# Redesigning a two-helix contact surface on a bacterial VapC ribonuclease

The binder covers a mostly helical surface of its target, where leucine, valine and phenylalanine side chains lie among arginines, aspartates and glutamates. The target is ribonuclease VapC from Bacteria, the toxin half of a toxin–antitoxin pair. The binder is a 67-residue minibinder that uses its first two helices and the loop after them. All structures and binding effects described here were computed, and none was measured in a laboratory.

Target sequence: MVFVDTSALYALLDRDDAHHQEAAQAFVDLLRRRVRLHTHAYVVVESFALVQRRLGMEAARVLAHDLLGVVRVAPVDEGLHQAALTATLASGRRDVSLVDWTSFLFMRDRKIEKAFAYDAHFWEQGFKPVQENHG

Starting binder sequence: MSEEEKKEIKELFEDHFDAAKNAKSKNTARALLSLLQLFVKKAGGPEFAKEYSKAISELMEEVDKRR

Structure prediction before any mutation:
């Protein structure tokens, strides 16, 4: 199982993103290997807001209908929300968002070890990238 | 667009297109082809778009017929 982060979804949709080529290659590999892809509702909200604002509705439709068609989206229940909010405030880190903390706790609860992401905070938390192959 | 960028886009196109062609899941093939269509439209310009759009559209139609 692999967790899908906003940074990966965005990189897939934005040809000009610094990680676009890498993200596109990783996505093909994950789909060829039939890896189960998981995310949660806060990533979806964050991704849609960014894509809609920065890339427009054509990209937003691809996100909503096609990319999220191959990713299982879980709800964020009250327990996960409160735990993530507590962690966000306790850390005091401006650079690690509520969405990030929700993701870290979601992954731990589900024992997901790998993240499809281009946000170094996942590695700081002990998660592994999906692309362990050397270039 | 530079020649190096054109080569990168072409390689990415071929990889995505091949993966979509061989995908067992309709959703997998659609995800790959929808991204590819977006790449071609945004990154490649009119000449690049003409060359690849027909192939993408034809495979999309084939994928839509899969069970």
């Amino acid at each position: 199982m692999v967790f899908v982060d906003t940074s990966a979804l965005y990189a897939l949709l934005d040809r000009d993103d610094a990680h676009h080529q890498e993200a596109a290659q990783a996505f093909v590999d994950l789909l060829r290997r039939r890896v189960r892809l998981h995310t949660h509702a806060y990533v979806v909200v964050e991704s849609f807001a960014l894509v809609q604002r920065r890339l427009g509705m054509e990209a937003a439709r691809v996100l909503a209908h096609d990319l999220l068609g191959v990713v299982r989206v879980a709800p964020v229940d009250e327990g996960l929300h409160q735990a993530a909010l507590t962690a966000t405030l306790a850390s005091g880190r401006r650079d690690v968002s509520l969405v990030d903390w929700t993701s870290f706790l979601f992954m731990r609860d589900r024992k997901i070890e790998k993240a499809f992401a281009y946000d170094a905070h996942f590695w700081e938390q002990g998660f592994k990238p999906v692309q362990e192959n050397h270039g | 667009m530079s020649e190096e960028e054109k080569k990168e886009i072409k390689e990415l196109f071929e990889d995505h297109f091949d993966a979509a062609k061989n995908a067992k899941s309709k959703n997998t093939a659609r995800a790959l082809l929808s991204l590819l269509q977006l790449f071609v439209k945004k990154a490649g310009g009119p000449e690049f778009a003409k060359e690849y759009s027909k192939a993408i559209s034809e495979l999309m139609e084939e994928v839509d017929k899969r069970r």

In the starting model, binder helix 2 supplied the greasy center: Leu32 and Leu35 both met target Phe27, and Leu38 lay against target Glu58 and Ala59. Binder helix 1 added Leu12 against target Ala24, and Asp15 and Asp18 in salt bridges with target Arg32. At the edges, binder Lys41 paired with target Glu58, and binder Ser34 hydrogen-bonded to target Asp66. This design was the first reference.

## Glu8 to Leu and Leu12 to Val

Both substitutions fell on binder helix 1, one turn apart. The variant ranked worse, so the reference stayed as it was. Leu8 settled against target Gln21, which Glu8 had only grazed. Val12, however, lost the packing that Leu12 had made on target Ala24 and kept only a slight touch on Gln21. The shorter side chain probably filled the site less well, though the two changes were not separated.

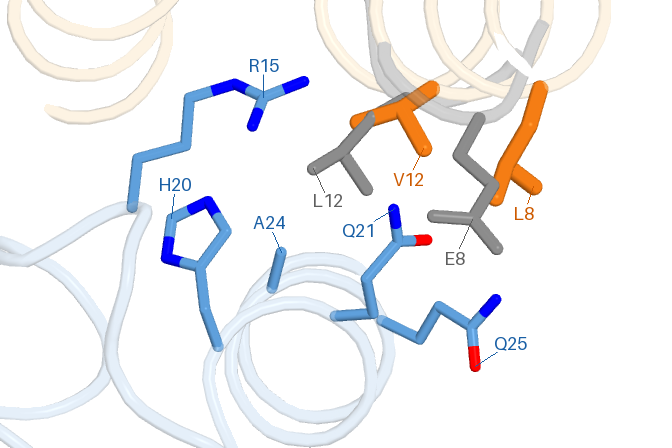
Glu8 to Leu and Leu12 to Val, with the old side chains gray, the new ones orange, and target residues Arg15, His20, Gln21, Ala24 and Gln25 blue. In every panel, a dashed line is a polar contact in that particular model; the text counts only contacts that most of the models share.

## Glu5 to Arg and Lys42 to Gln

One substitution lay near the start of binder helix 1, the other in the loop after helix 2. This variant ranked better and became the new reference. Residue 42 had brushed target Leu13 and Leu55; with Gln there, its backbone hydrogen-bonded to target Arg15. Arg5 came near that same arginine, a pairing of like charges that should not help by itself. The new backbone bond may have contributed, but the contacts do not fully explain the gain.

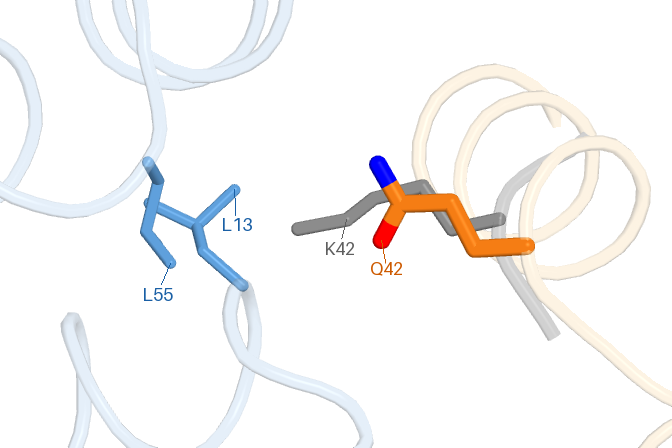
Lys42 to Gln, shown with target residues Leu13 and Leu55.

## Ala19 to Phe and Lys41 to Arg

Residue 19 faced the target from binder helix 1, and residue 41 sat near the end of helix 2. Predicted affinity decreased, and the reference was kept. Arg41 preserved the salt bridge with target Glu58. Phe19 reached target Val28 and Leu31 as well as Arg32, yet binder Asp15 lost its backbone hydrogen bond to Arg32 and Ala43 lost its packing on Arg15. The bulk of Phe may have cost more than its extra contact returned.

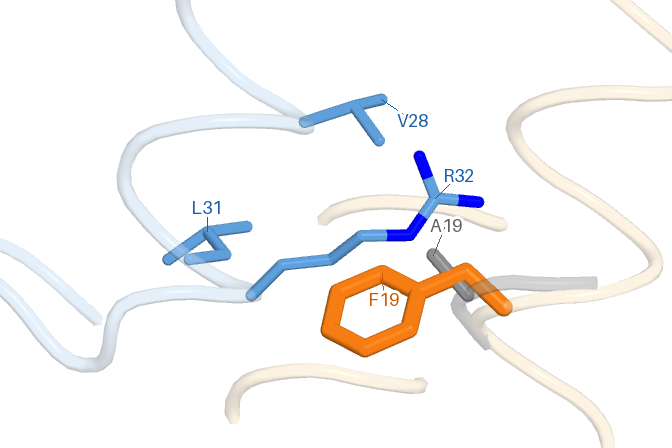
Ala19 to Phe, shown with target residues Val28, Leu31 and Arg32.

## Asn27 to Thr and Lys41 to Phe

These substitutions sat toward opposite ends of binder helix 2. The variant was predicted to bind worse and was set aside. The Asn27 side chain had hydrogen-bonded to the backbone of target Gly69; Thr27 packed on Gly69 and Val70 instead. Phe41 had no steady partner where Lys41 had paired with target Glu58. Losing a charge pair and a polar bond together is a likely reason, with the share of each unknown.

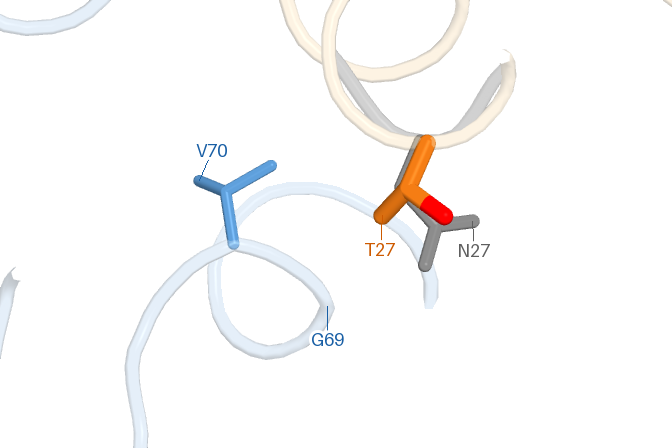
Asn27 to Thr, shown with target residues Gly69 and Val70.

## Leu32 to Val and Leu38 to Val

Both positions lay on the face of binder helix 2 turned toward the target. The variant ranked far worse, and the reference did not change. Leu32 had packed on target Phe27, Val28 and Leu31, and Leu38 on Leu13, Glu58 and Ala59. With two valines, the model no longer settled on a clear placement, so no new contacts can be read. The loss of greasy volume at two sites at once is the plausible cause.

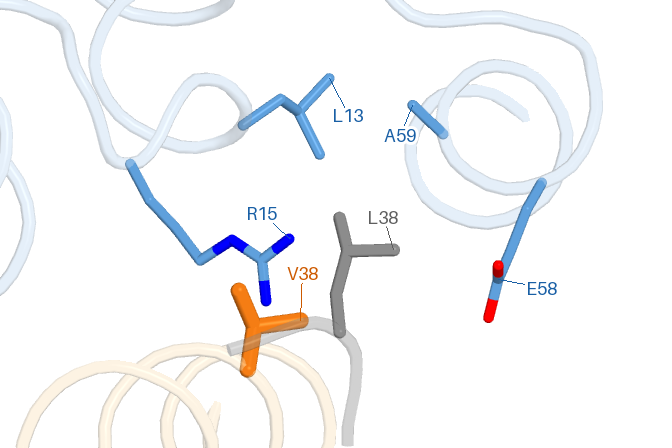
Leu38 to Val, shown with target residues Leu13, Arg15, Glu58 and Ala59.

## Arg30 to Val and Gln42 to Tyr

Arg30 sat on binder helix 2 and Gln42 in the following loop. Together the substitutions were predicted to be very harmful, and neither was carried forward. Arg30 had come close to target Asp66, and the backbone at Gln42 had bonded to target Arg15. The variant's position on the target was too uncertain to interpret. Val30 removed a positive charge near an acidic residue, which may have mattered, but the effect of Tyr42 cannot be told apart.

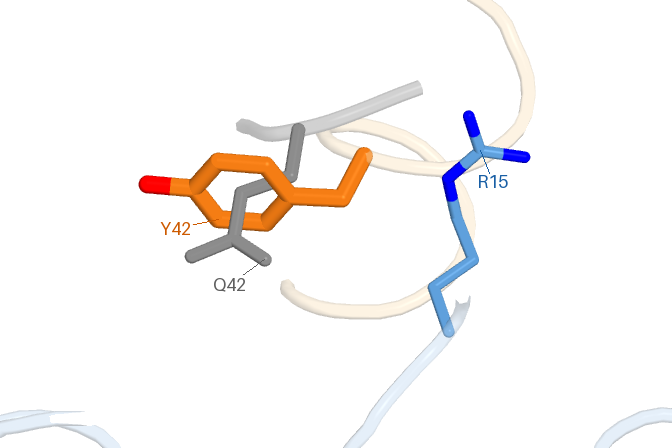
Gln42 to Tyr, with the variant laid onto the earlier design's pose, shown with target residue Arg15.

## Ile9 to Val and Lys24 to Asn

Ile9 was on binder helix 1, and Lys24 in the loop between the helices. The pair proved roughly neutral in the predictions, and the reference was retained. Ile9 had only skimmed target Arg15, and Val9 made no steady contact. Lys24 had sat near target Arg34, like charge beside like charge, whereas Asn24 packed against that arginine. Removing the repulsion brought no visible gain, perhaps because this edge contributed little.

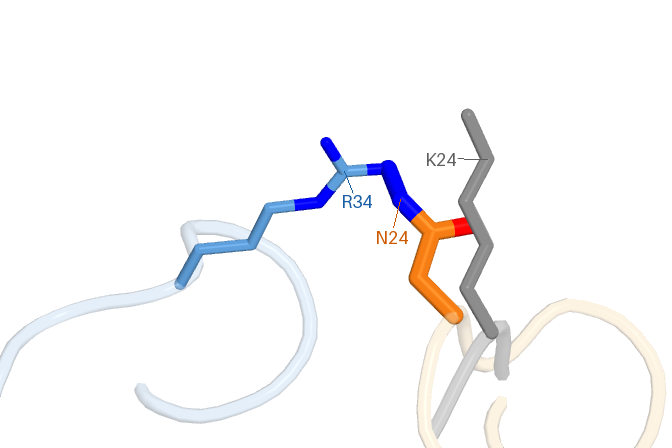
Lys24 to Asn, shown with target residue Arg34.

## Glu8 to Arg and Ser34 to Thr

Residue 8 lay on binder helix 1 and residue 34 on helix 2. Predicted affinity decreased sharply, leaving the reference in place. Glu8 had made little contact with target Gln21. Ser34 had been busier, packing on target Val62 and Asp66 and hydrogen-bonding to Asp66. No trustworthy arrangement emerged for the variant. Thr keeps the hydroxyl but adds a methyl group, which may have been too much in a close contact; the pairing leaves this unproven.

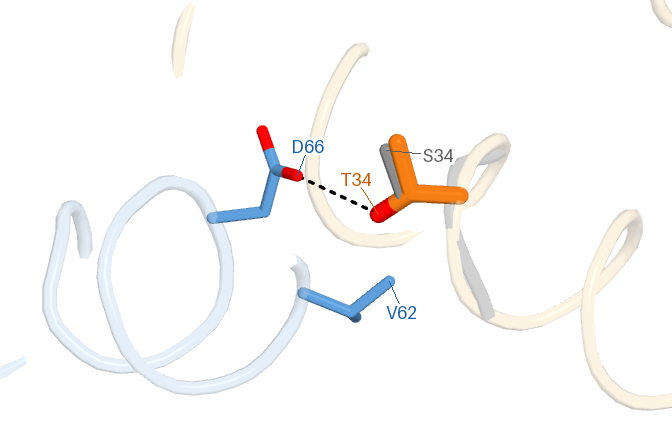
Ser34 to Thr, shown with target residues Val62 and Asp66.

## Glu8 to Lys and Thr28 to Ile

Here residue 8 on binder helix 1 changed along with residue 28, near the start of helix 2. The variant ranked better and became the reference. Lys8 touched target Gln21 as lightly as Glu8 had. Ile28 still packed on target Leu31, now with a fully greasy side chain, which suits a leucine neighbor. Elsewhere, binder Gln42 gained a hydrogen bond to Arg15, while Ala19 and Ala43 lost packing. Neither substitution can claim the improvement alone.

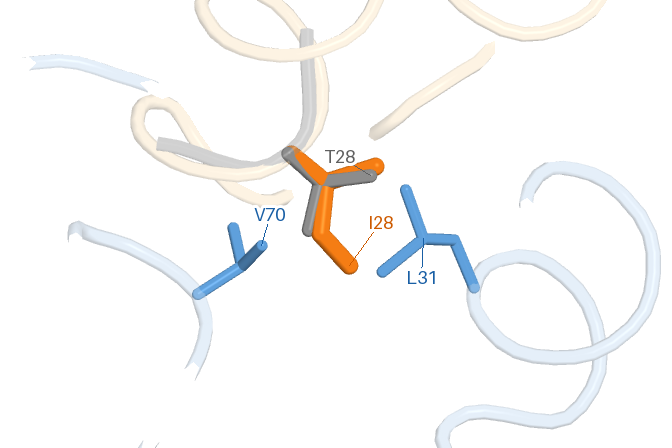
Thr28 to Ile, shown with target residues Leu31 and Val70.

## Leu35 to Ala and Phe39 to Tyr

These two positions were a helical turn apart on binder helix 2. The variant ranked far worse, so the reference stood. Leu35 had packed on target Leu12, Phe27 and Leu67, and Phe39 on Arg15 and His20. The model gave no dependable pose afterward. Ala35 gave up much of a greasy side chain among greasy neighbors, a likely source of trouble, while the added hydroxyl of Tyr39 could not be judged separately.

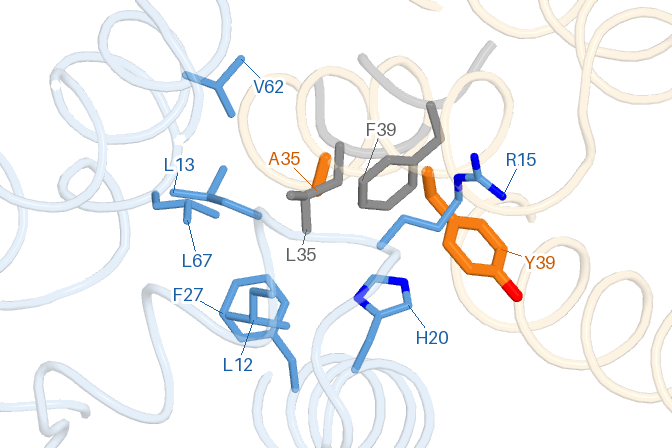
Leu35 to Ala and Phe39 to Tyr, with the variant laid onto the earlier design's pose, shown with target residues Leu12, Leu13, Arg15, His20, Phe27, Val62 and Leu67.

## Leu12 to Ile and Ala19 to Phe

Both substitutions were on binder helix 1. The modelled interaction became much weaker, and the reference was unchanged. Leu12 had packed on target Gln21, Ala24 and Gln25; Ile12 held none of them steadily. Phe19 again gained contact with Val28, Leu31 and Arg32. Meanwhile binder His16 lost its hydrogen bond to the backbone of target Ala24, and Leu32 lost Phe27. The bulky Phe may have disturbed its surroundings, but the change at residue 12 is an equal suspect.

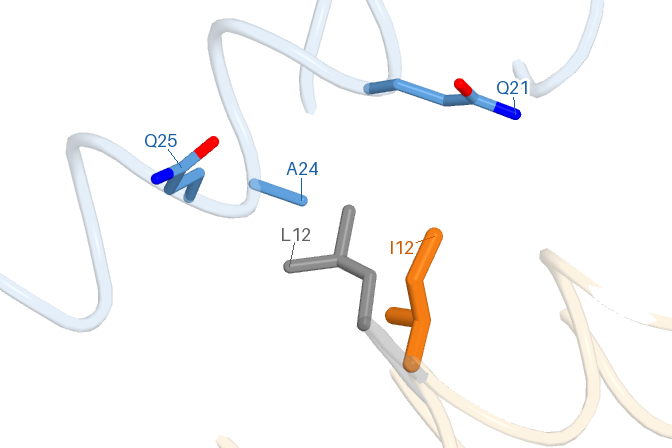
Leu12 to Ile, shown with target residues Gln21, Ala24 and Gln25.

## Leu12 to Asn and Asp15 to Tyr

The same helix was altered at residues 12 and 15. This variant was predicted to bind better and became the reference. Asn12 exchanged greasy packing for hydrogen bonds to both the backbone and the side chain of target Gln21. Tyr15 gave up Asp15's salt bridge with Arg32, but packed on Gln25 and Val28 and hydrogen-bonded to Asp29. Polar groups matched to polar partners, plus an aromatic ring, plausibly outweighed the lost charge pair.

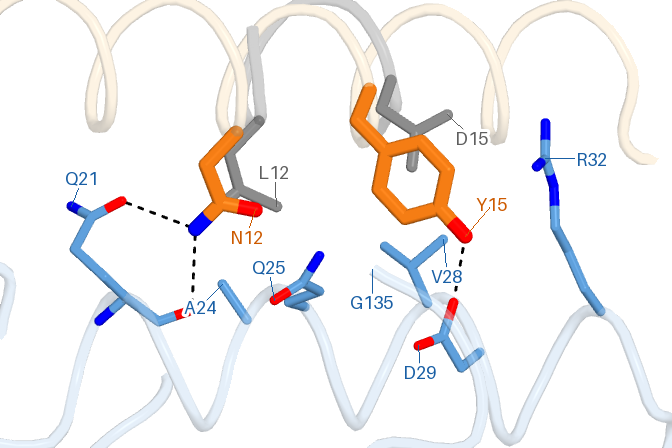
Leu12 to Asn and Asp15 to Tyr, shown with target residues Gln21, Ala24, Gln25, Val28, Asp29, Arg32 and Gly135.

## Lys24 to Leu and Leu35 to Ala

Residue 24 lay in the loop between the helices, residue 35 in the middle of binder helix 2. The variant ranked far worse and was not adopted. Lys24 had no steady partner on the target, whereas Leu35 packed on Leu12, Phe27 and Leu67. The binder's placement became unclear. Shrinking Leu35 is the more readily explained problem, since it opened space in a greasy cluster, but Leu24 was not cleared.

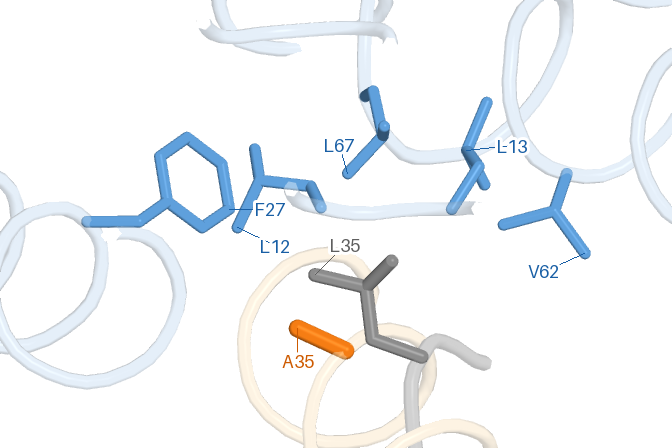
Leu35 to Ala, shown with target residues Leu12, Leu13, Phe27, Val62 and Leu67.

## Lys8 to Glu and Lys24 to Leu

One substitution restored the original residue 8 on binder helix 1; the other placed Leu in the loop between the helices. The pair was predicted to be severely harmful, so the reference remained. Neither lysine had held a steady target contact, and the variant had no reliable pose. The contacts therefore do not explain the result. An exposed greasy residue at 24 is one possible cause, but not an isolated one.

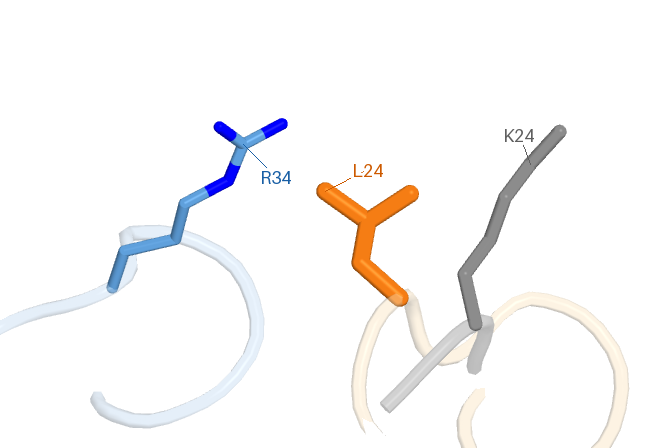
Lys24 to Leu, shown with target residue Arg34.

## Asn12 to Val and Asn27 to Arg

Residue 12 was on binder helix 1, and residue 27 at the start of helix 2. The variant ranked far worse, and the reference was kept. Val12 lost both hydrogen bonds to target Gln21 and only skimmed Gln21, Ala24 and Gln25. Arg27 touched Gly69 and Val70 as lightly as Asn27 had. The lost polar contacts at residue 12 offer the clearer explanation, although Arg27 was never tested alone.

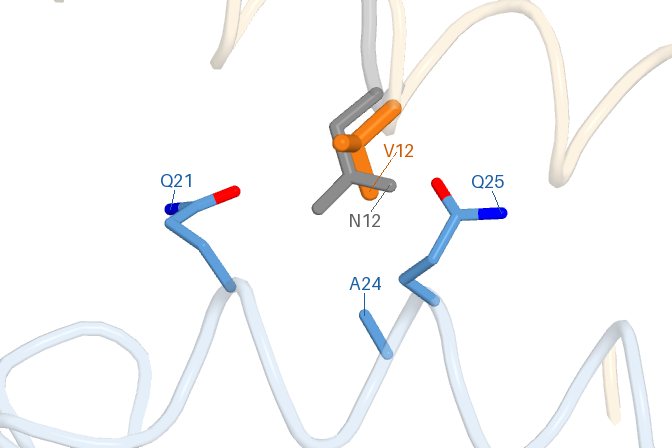
Asn12 to Val, shown with target residues Gln21, Ala24 and Gln25.

## Arg30 to Glu and Phe39 to Trp

Both changes were on binder helix 2. Predicted binding fell steeply, and the reference held. Arg30 had formed a salt bridge with target Asp66; Glu30 put a negative charge beside it. Trp39 kept Arg15 and His20, added Ala24, and hydrogen-bonded to the backbone of Leu12, yet the whole pose shifted. Charge repulsion at residue 30 is a sound suspect, and the larger ring at 39 may have added to the shift.

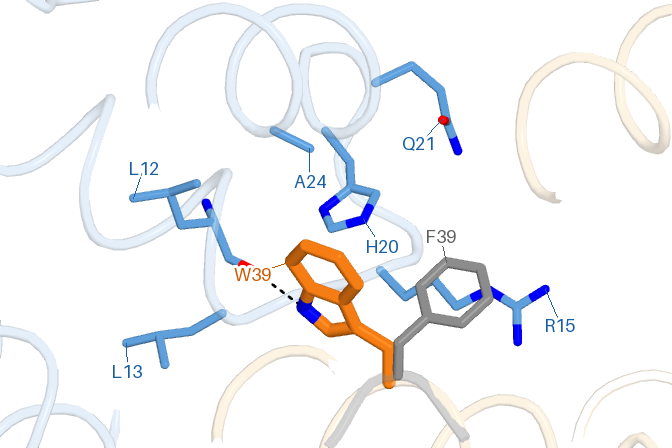
Phe39 to Trp, shown with target residues Leu12, Leu13, Arg15, His20, Gln21 and Ala24.

## Tyr15 to Phe and Leu35 to Pro

Residue 15 sat on binder helix 1 and residue 35 within helix 2. The variant ranked far worse and was not carried forward. Tyr15 had packed on target Gln25 and Val28 and hydrogen-bonded to Asp29; Phe15 lacks the hydroxyl needed for that bond. No clear pose remained. Proline disrupts helices, so Pro35 probably did much of the damage, leaving the cost of Phe15 unknown.

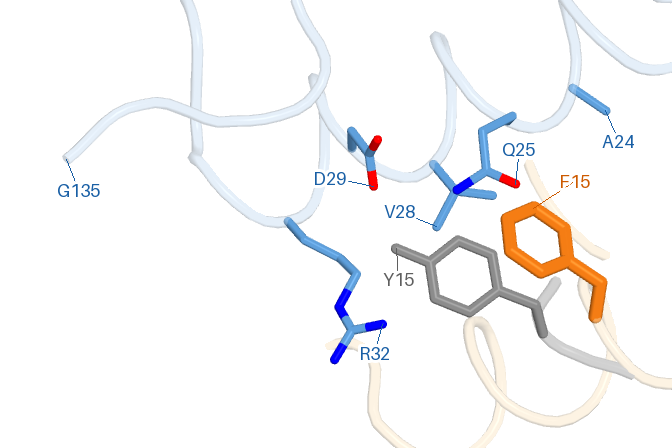
Tyr15 to Phe, shown with target residues Ala24, Gln25, Val28, Asp29, Arg32 and Gly135.

## The final design

The best design overall was the reference set by Leu12 to Asn and Asp15 to Tyr. It also carried Glu5 to Arg, Glu8 to Lys, Thr28 to Ile and Lys42 to Gln, and it ranked far better than the starting design.

Final binder sequence: MSEERKKKIKENFEYHFDAAKNAKSKNIARALLSLLQLFVKQAGGPEFAKEYSKAISELMEEVDKRR

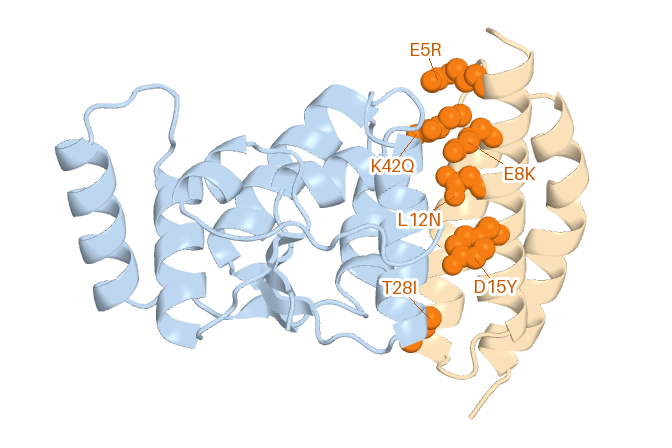
The whole final complex, with the target pale blue, the binder pale orange, and the side chains that differ from the start shown as orange spheres.

## What this target wants from a binder

The predictions favored a greasy ridge on binder helix 2. Leu35 filled the space between target Leu12, Phe27 and Leu67, and every variant that replaced it, with Ala or Pro, fell sharply, always alongside a second change. Leu32 and Leu38 appeared to need their full size too, though they were shortened only together. Phe39 suited the patch at target Arg15 and His20; Tyr and Trp both appeared in much weaker variants, never alone. Ile28 was a reasonable match for target Leu31.

Around that ridge, charge and polarity had to match. A positive residue at 30 suited target Asp66, and Lys41 suited Glu58; Arg41 kept that salt bridge, yet its variant still ranked worse. Ser34 was best left small and polar. On helix 1, Asn12 suited target Gln21 and Tyr15 suited Gln25, Val28 and Asp29, but they arrived together, so their separate worth is unknown.

The predictions advised against Phe at 19, despite its added contacts, and against Val or Ile at 12. Leu at 24 also looked risky, while Asn there seemed harmless. In every case the partner substitution leaves some doubt.